Scientist: The target is a GNAT family N-acetyltransferase: MDTLNFDLLAPIKLPLAKKIYKSHYPAAKPKSDERIITAQVGSQLCALVRFRSIENCRLMTGMLVIPDYRLQGVGHKLMQHLVQQELAEQDFCFALAHLETFYCQHGFQTIDKDALPNALKQLFLRYIQGGKSLVAMQYVDPN

The starting minibinder is: GMTREERNRRRDELLRQNFDDPESVRAMIDHQKRLVRAIAGGAPREEIERLAGLTDELVRLLKLDPAIVREAYELVKANL

Colleague: All the structures and outcomes we discuss are computed, so they are plausible predictions that no measurement has confirmed.

Scientist: What happens to binding if the binder gets L58F?

Colleague: L58, in binder helix 3, rests against the target's I12 and K13. Predicted binding falls sharply, and the design has no reliable placement on the target. The ring may be too bulky for the space leucine fills.

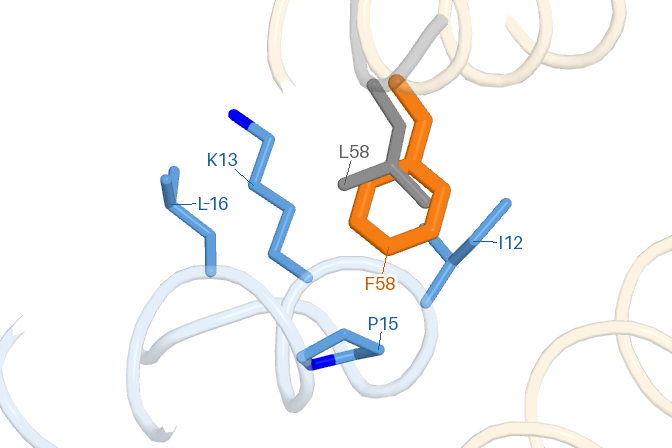
L58F, with the old side chain in gray, the new one in orange, and target residues I12, K13, P15 and L16 in blue. Dashes in these pictures mark polar contacts in a single prediction; the discussion ignores those that don't recur across predictions.

Scientist: Does a design with M28F, D56P and A67D hold the target more tightly?

Colleague: M28, in helix 2, touches target I12, while D56 in helix 3 and A67 in helix 4 make no lasting contact. Seemingly not; the modelled grip loosens greatly, and no clear complex emerges. Proline could disrupt helix 3, or phenylalanine could crowd I12, but their effects can't be separated.

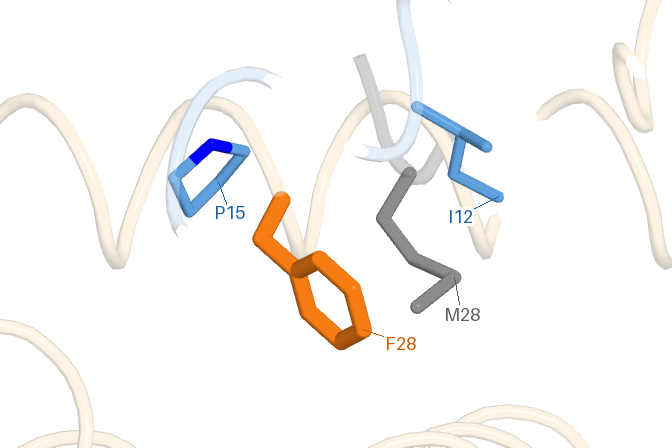
M28F, shown with target I12 and P15.

Scientist: Would M28R alone outcompete the starting design?

Colleague: It replaces that same methionine against target I12. No, it is predicted to lose badly, with no settled binding position. A charged side chain is probably a poor partner for the hydrophobic isoleucine.

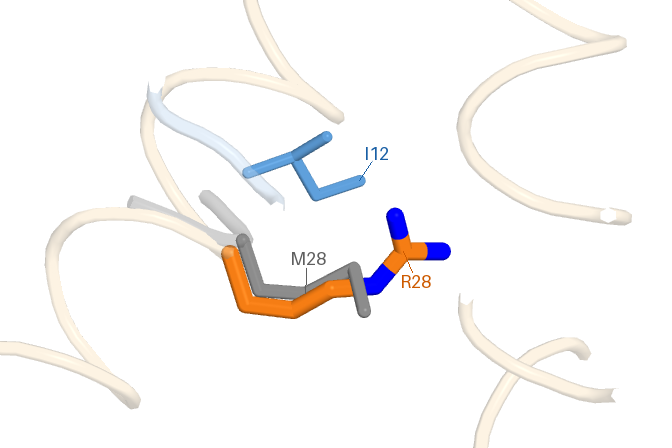
M28R, shown with target I12.

Scientist: Do S24E, H31F and L58W together leave the target more firmly bound?

Colleague: In helix 2, S24 meets target P15 and H31 meets target I12, which L58 also touches along with K13. No, far less firmly in the prediction, and the arrangement becomes uncertain. All three side chains grow, so crowding is plausible, though no single mutation can be blamed.

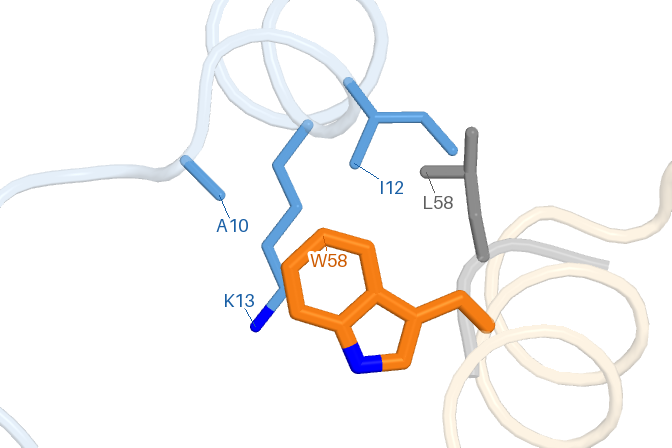
L58W, overlaid on the earlier design's pose, with target A10, I12 and K13.

Scientist: Can I order F19M without worrying about losing binding?

Colleague: F19 sits in the loop after binder helix 1, against target P15. No, expect a large drop. The design finds no convincing fit. Aromatic rings stack well on proline, and flexible methionine may be a poor replacement for that flat face.

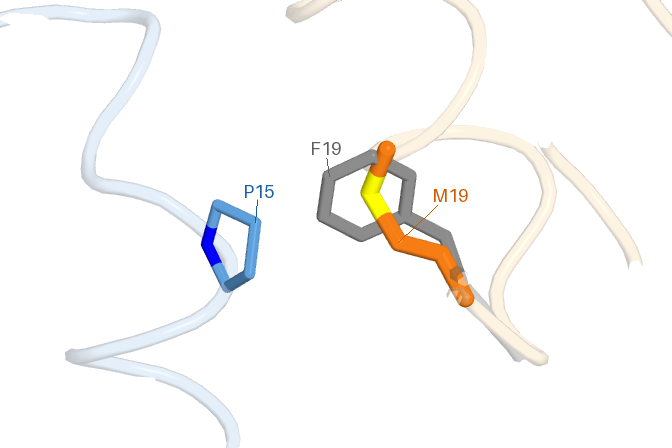
F19M, shown with target P15.

Scientist: Does V36I weaken or strengthen the grip?

Colleague: V36 is in binder helix 2 and has no regular contact with the target. The mutation strengthens the predicted grip, so this design becomes the current lead. Isoleucine makes no steady contact either. Its extra carbon might improve the binder's own packing, but the contacts at this position don't explain the gain.

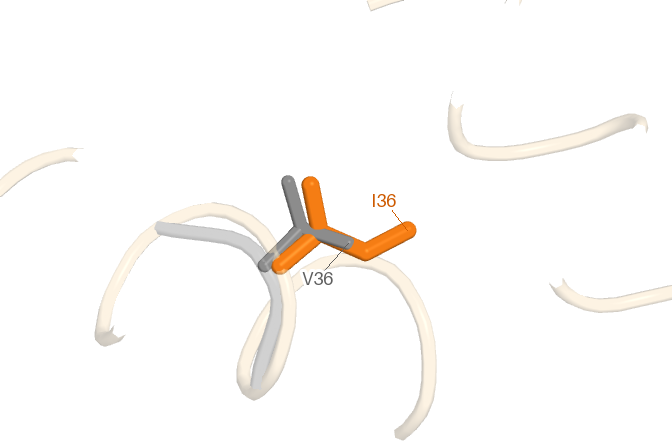
V36I, with no target residue near enough to draw.

Scientist: With V36I kept, what happens on adding F19I, M28W and L54I?

Colleague: F19 touches target P15, M28 touches target I12, and L54, in helix 3, touches target A10. Computed binding decreases greatly. W28 still lies against I12, but I19 only grazes P15, and I54 just brushes the target's I12 and K13. Binder E23 also loses its hydrogen bond to the backbone of target S32. Together the mutations may shift how the binder sits.

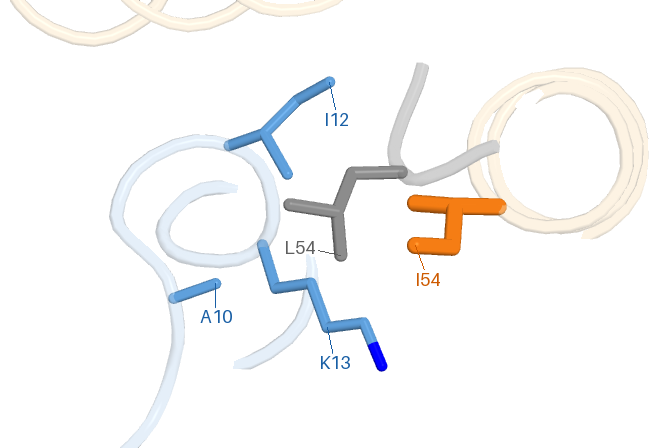
L54I, shown with target A10, I12 and K13.

Scientist: Does the E23D design hold on more tightly?

Colleague: In the current lead, E23 of helix 2 forms a salt bridge with target K18, lies against target K31 and S32, and hydrogen-bonds to S32, including its backbone. Seemingly not; the predicted grip loosens. D23 keeps the salt bridge and still touches S32, but the hydrogen bonds and the K31 contact go. Aspartate has the same charge but is a carbon shorter, so reach probably matters.

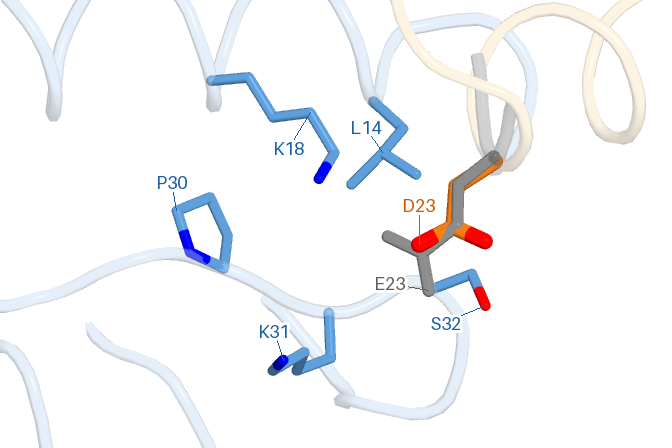
E23D, shown with target L14, K18, P30, K31 and S32.

Scientist: Would a design with A40R, P44S and A67D outcompete the current lead?

Colleague: The binder's A40 is in helix 2, P44 in a loop and A67 in helix 4, none steadily touching the target. Yes, it is predicted to win, and all three carry forward alongside V36I. The new residues form no lasting contacts that would explain it. Changes in surface charge or loop shape might help, but no one mutation can take the credit.

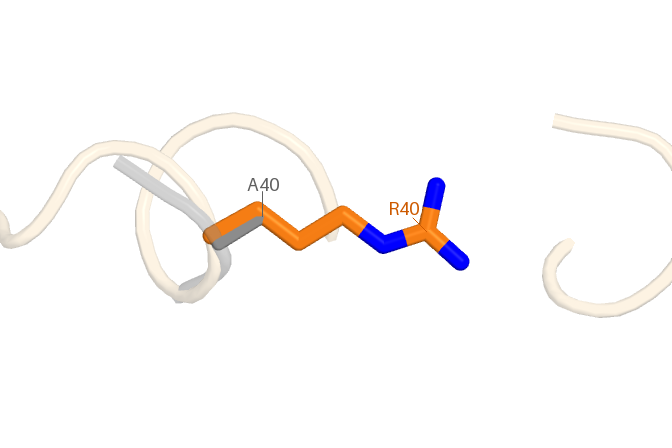
A40R, with no target residue close enough to show.

Scientist: Does L54F leave the target more firmly bound than this new lead does?

Colleague: L54 is the binder leucine against target A10. No, modelled binding is much less firm, and the design can't be placed with confidence. A rigid ring may not fit against that target loop as leucine does.

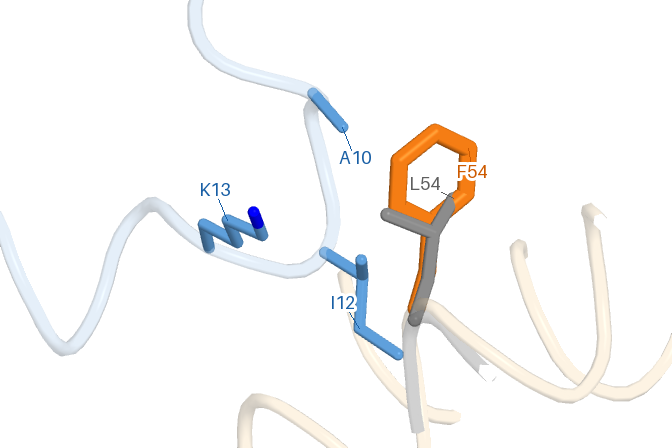
L54F, shown with target A10, I12 and K13.

Scientist: Can I order F19Y without risking binding?

Colleague: That adds a hydroxyl to the binder ring lying on target P15. No, predicted binding drops steeply, leaving no dependable picture of the complex. Aromatic character alone is apparently not enough. The hydroxyl may clash, or be buried without a hydrogen-bond partner.

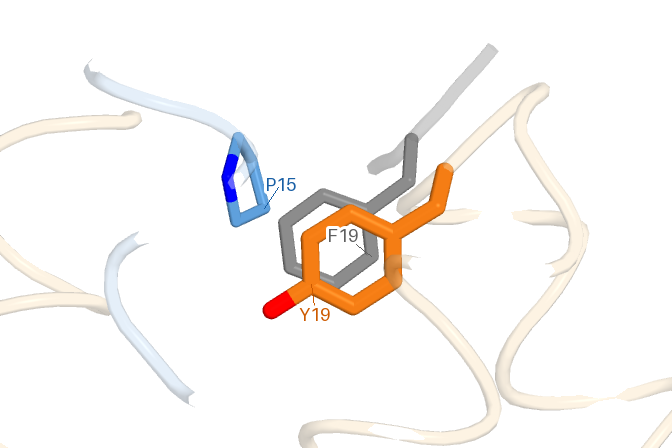
F19Y, shown with target P15.

Scientist: Is the grip weaker or stronger with D21Q?

Colleague: D21, in the same binder loop, lies against target K18 and forms a salt bridge with it. Much weaker, by the prediction, and the binding position is unresolved. Neutral glutamine can't form that salt bridge, which is a likely cause.

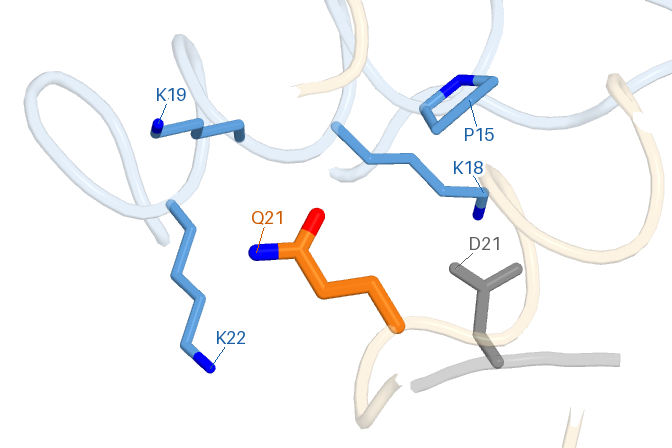
D21Q, overlaid on the earlier design's pose, with target P15, K18, K19 and K22.

Scientist: What happens to binding with S24T, H31D and E57D?

Colleague: S24 touches target P15, H31 touches target I12, and E57, in helix 3, forms a salt bridge with target K13. Binding is expected to decrease greatly, and no trustworthy complex appears. Threonine adds a branch near P15, D31 puts charge by I12, and D57 has less reach toward K13. Any of these could contribute.

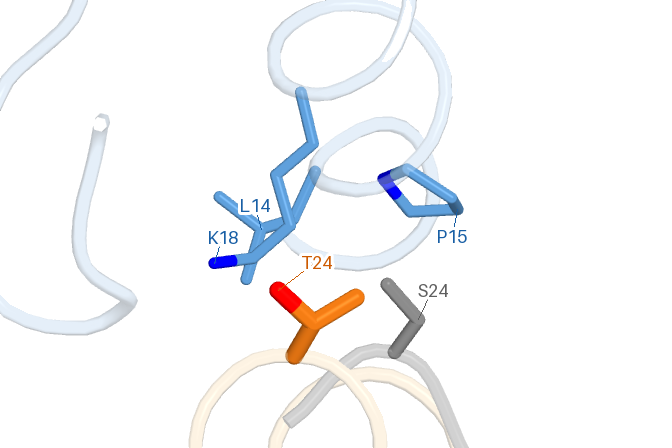
S24T, overlaid on the earlier design's pose, with target L14, P15 and K18.

Scientist: Does a design with S24D, G53R and L61E hold the target more tightly?

Colleague: S24 rests on target P15. In helix 3, G53 has no stable contact and L61 just brushes target L16. Seemingly not; the computed grip loosens greatly. Yet D24 touches P15 and gains a salt bridge with target K18, while E61 gains one with target K13 and lies against L16. R53 finds no steady partner.

Meanwhile, binder D21 stops packing against K18, and E23 loses its packing and backbone hydrogen bond with target S32. The new charge pairs may come at the expense of a better existing arrangement.

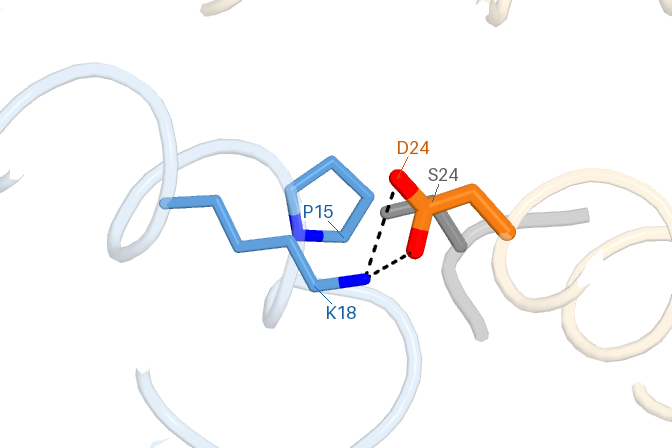
S24D, shown with target P15 and K18.

Scientist: Would H31Y, L54E and E57D together outcompete the current lead?

Colleague: The original residues meet the target's I12, A10 and K13, respectively. No, the design is predicted to lose by a wide margin, and its placement is unclear. Extra bulk at 31, charge at 54 or shorter reach at 57 could each be responsible.

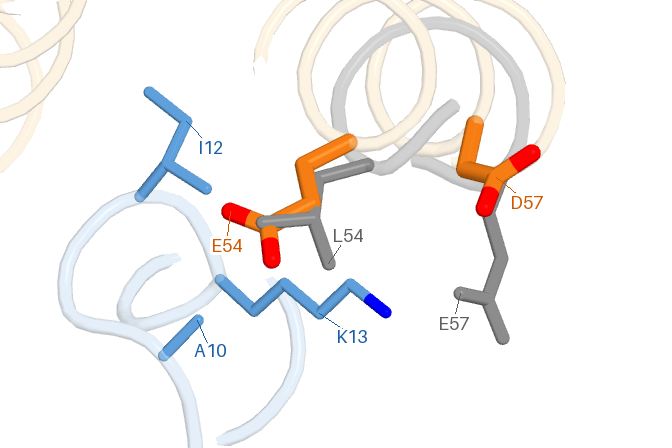
L54E and E57D, shown with target A10, I12 and K13.

Scientist: Does N18L leave the target more firmly bound?

Colleague: N18 is in binder helix 1, with no persistent target contact. Yes, more firmly in the prediction, so the mutation is kept. Leucine has no persistent contact either, so the reason is uncertain. It favors helices more than asparagine does, and might steady the neighboring loop that carries F19 and D21.

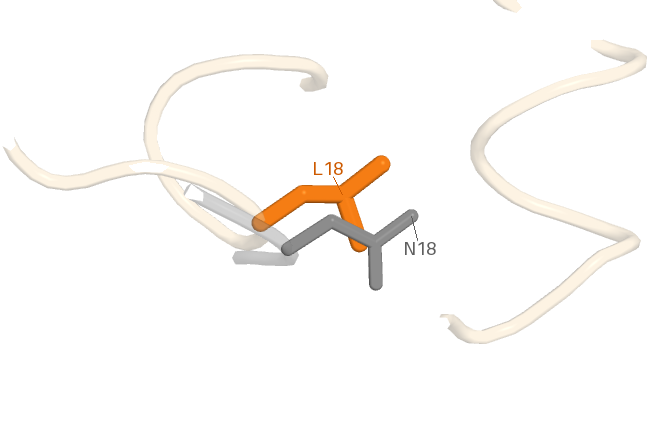
N18L, with no target residue near enough to draw.

Scientist: Which design is best overall?

Colleague: The one carrying N18L, V36I, A40R, P44S and A67D. It is predicted to bind far better than the start, and its interface is modelled with confidence: GMTREERNRRRDELLRQLFDDPESVRAMIDHQKRLIRAIRGGASREEIERLAGLTDELVRLLKLDPDIVREAYELVKANL

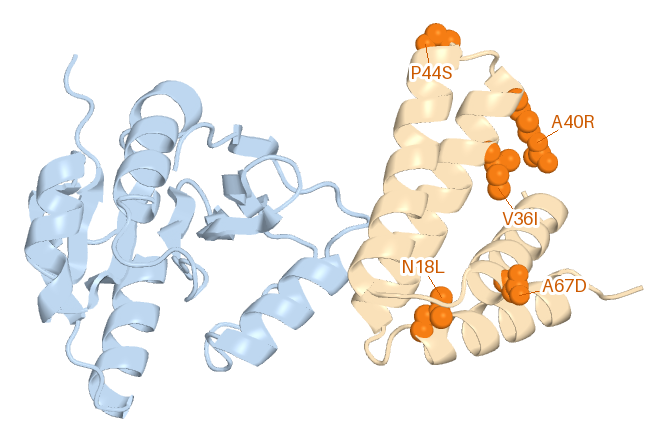
The final complex, with the target in pale blue, the binder in pale orange and side chains that differ from the start as orange spheres.

Scientist: So what does this target want from a binder?

Colleague: The predictions favor a close, mostly nonpolar fit over the target's A10, I12, P15 and L16. On the binder, that means phenylalanine at 19, methionine at 28 and leucines at 54 and 58. A small serine at 24 and histidine at 31 also seem suitable, though they change only alongside other mutations. Binder L62 covers P15 and L16 but is never varied.

Around that patch, they favor acidic side chains facing the target's lysines: D21 and E23 for K18, and E57 for K13. At 23, glutamate's length appears to allow the hydrogen bonds to target S32.

They disfavor rings in place of the leucines at 54 and 58, arginine at 28, methionine or even tyrosine at 19, neutralizing D21, shortening E23, and new salt bridges that cost existing contacts. Every predicted gain here comes from positions without steady target contact, which favors keeping this interface and refining the binder around it.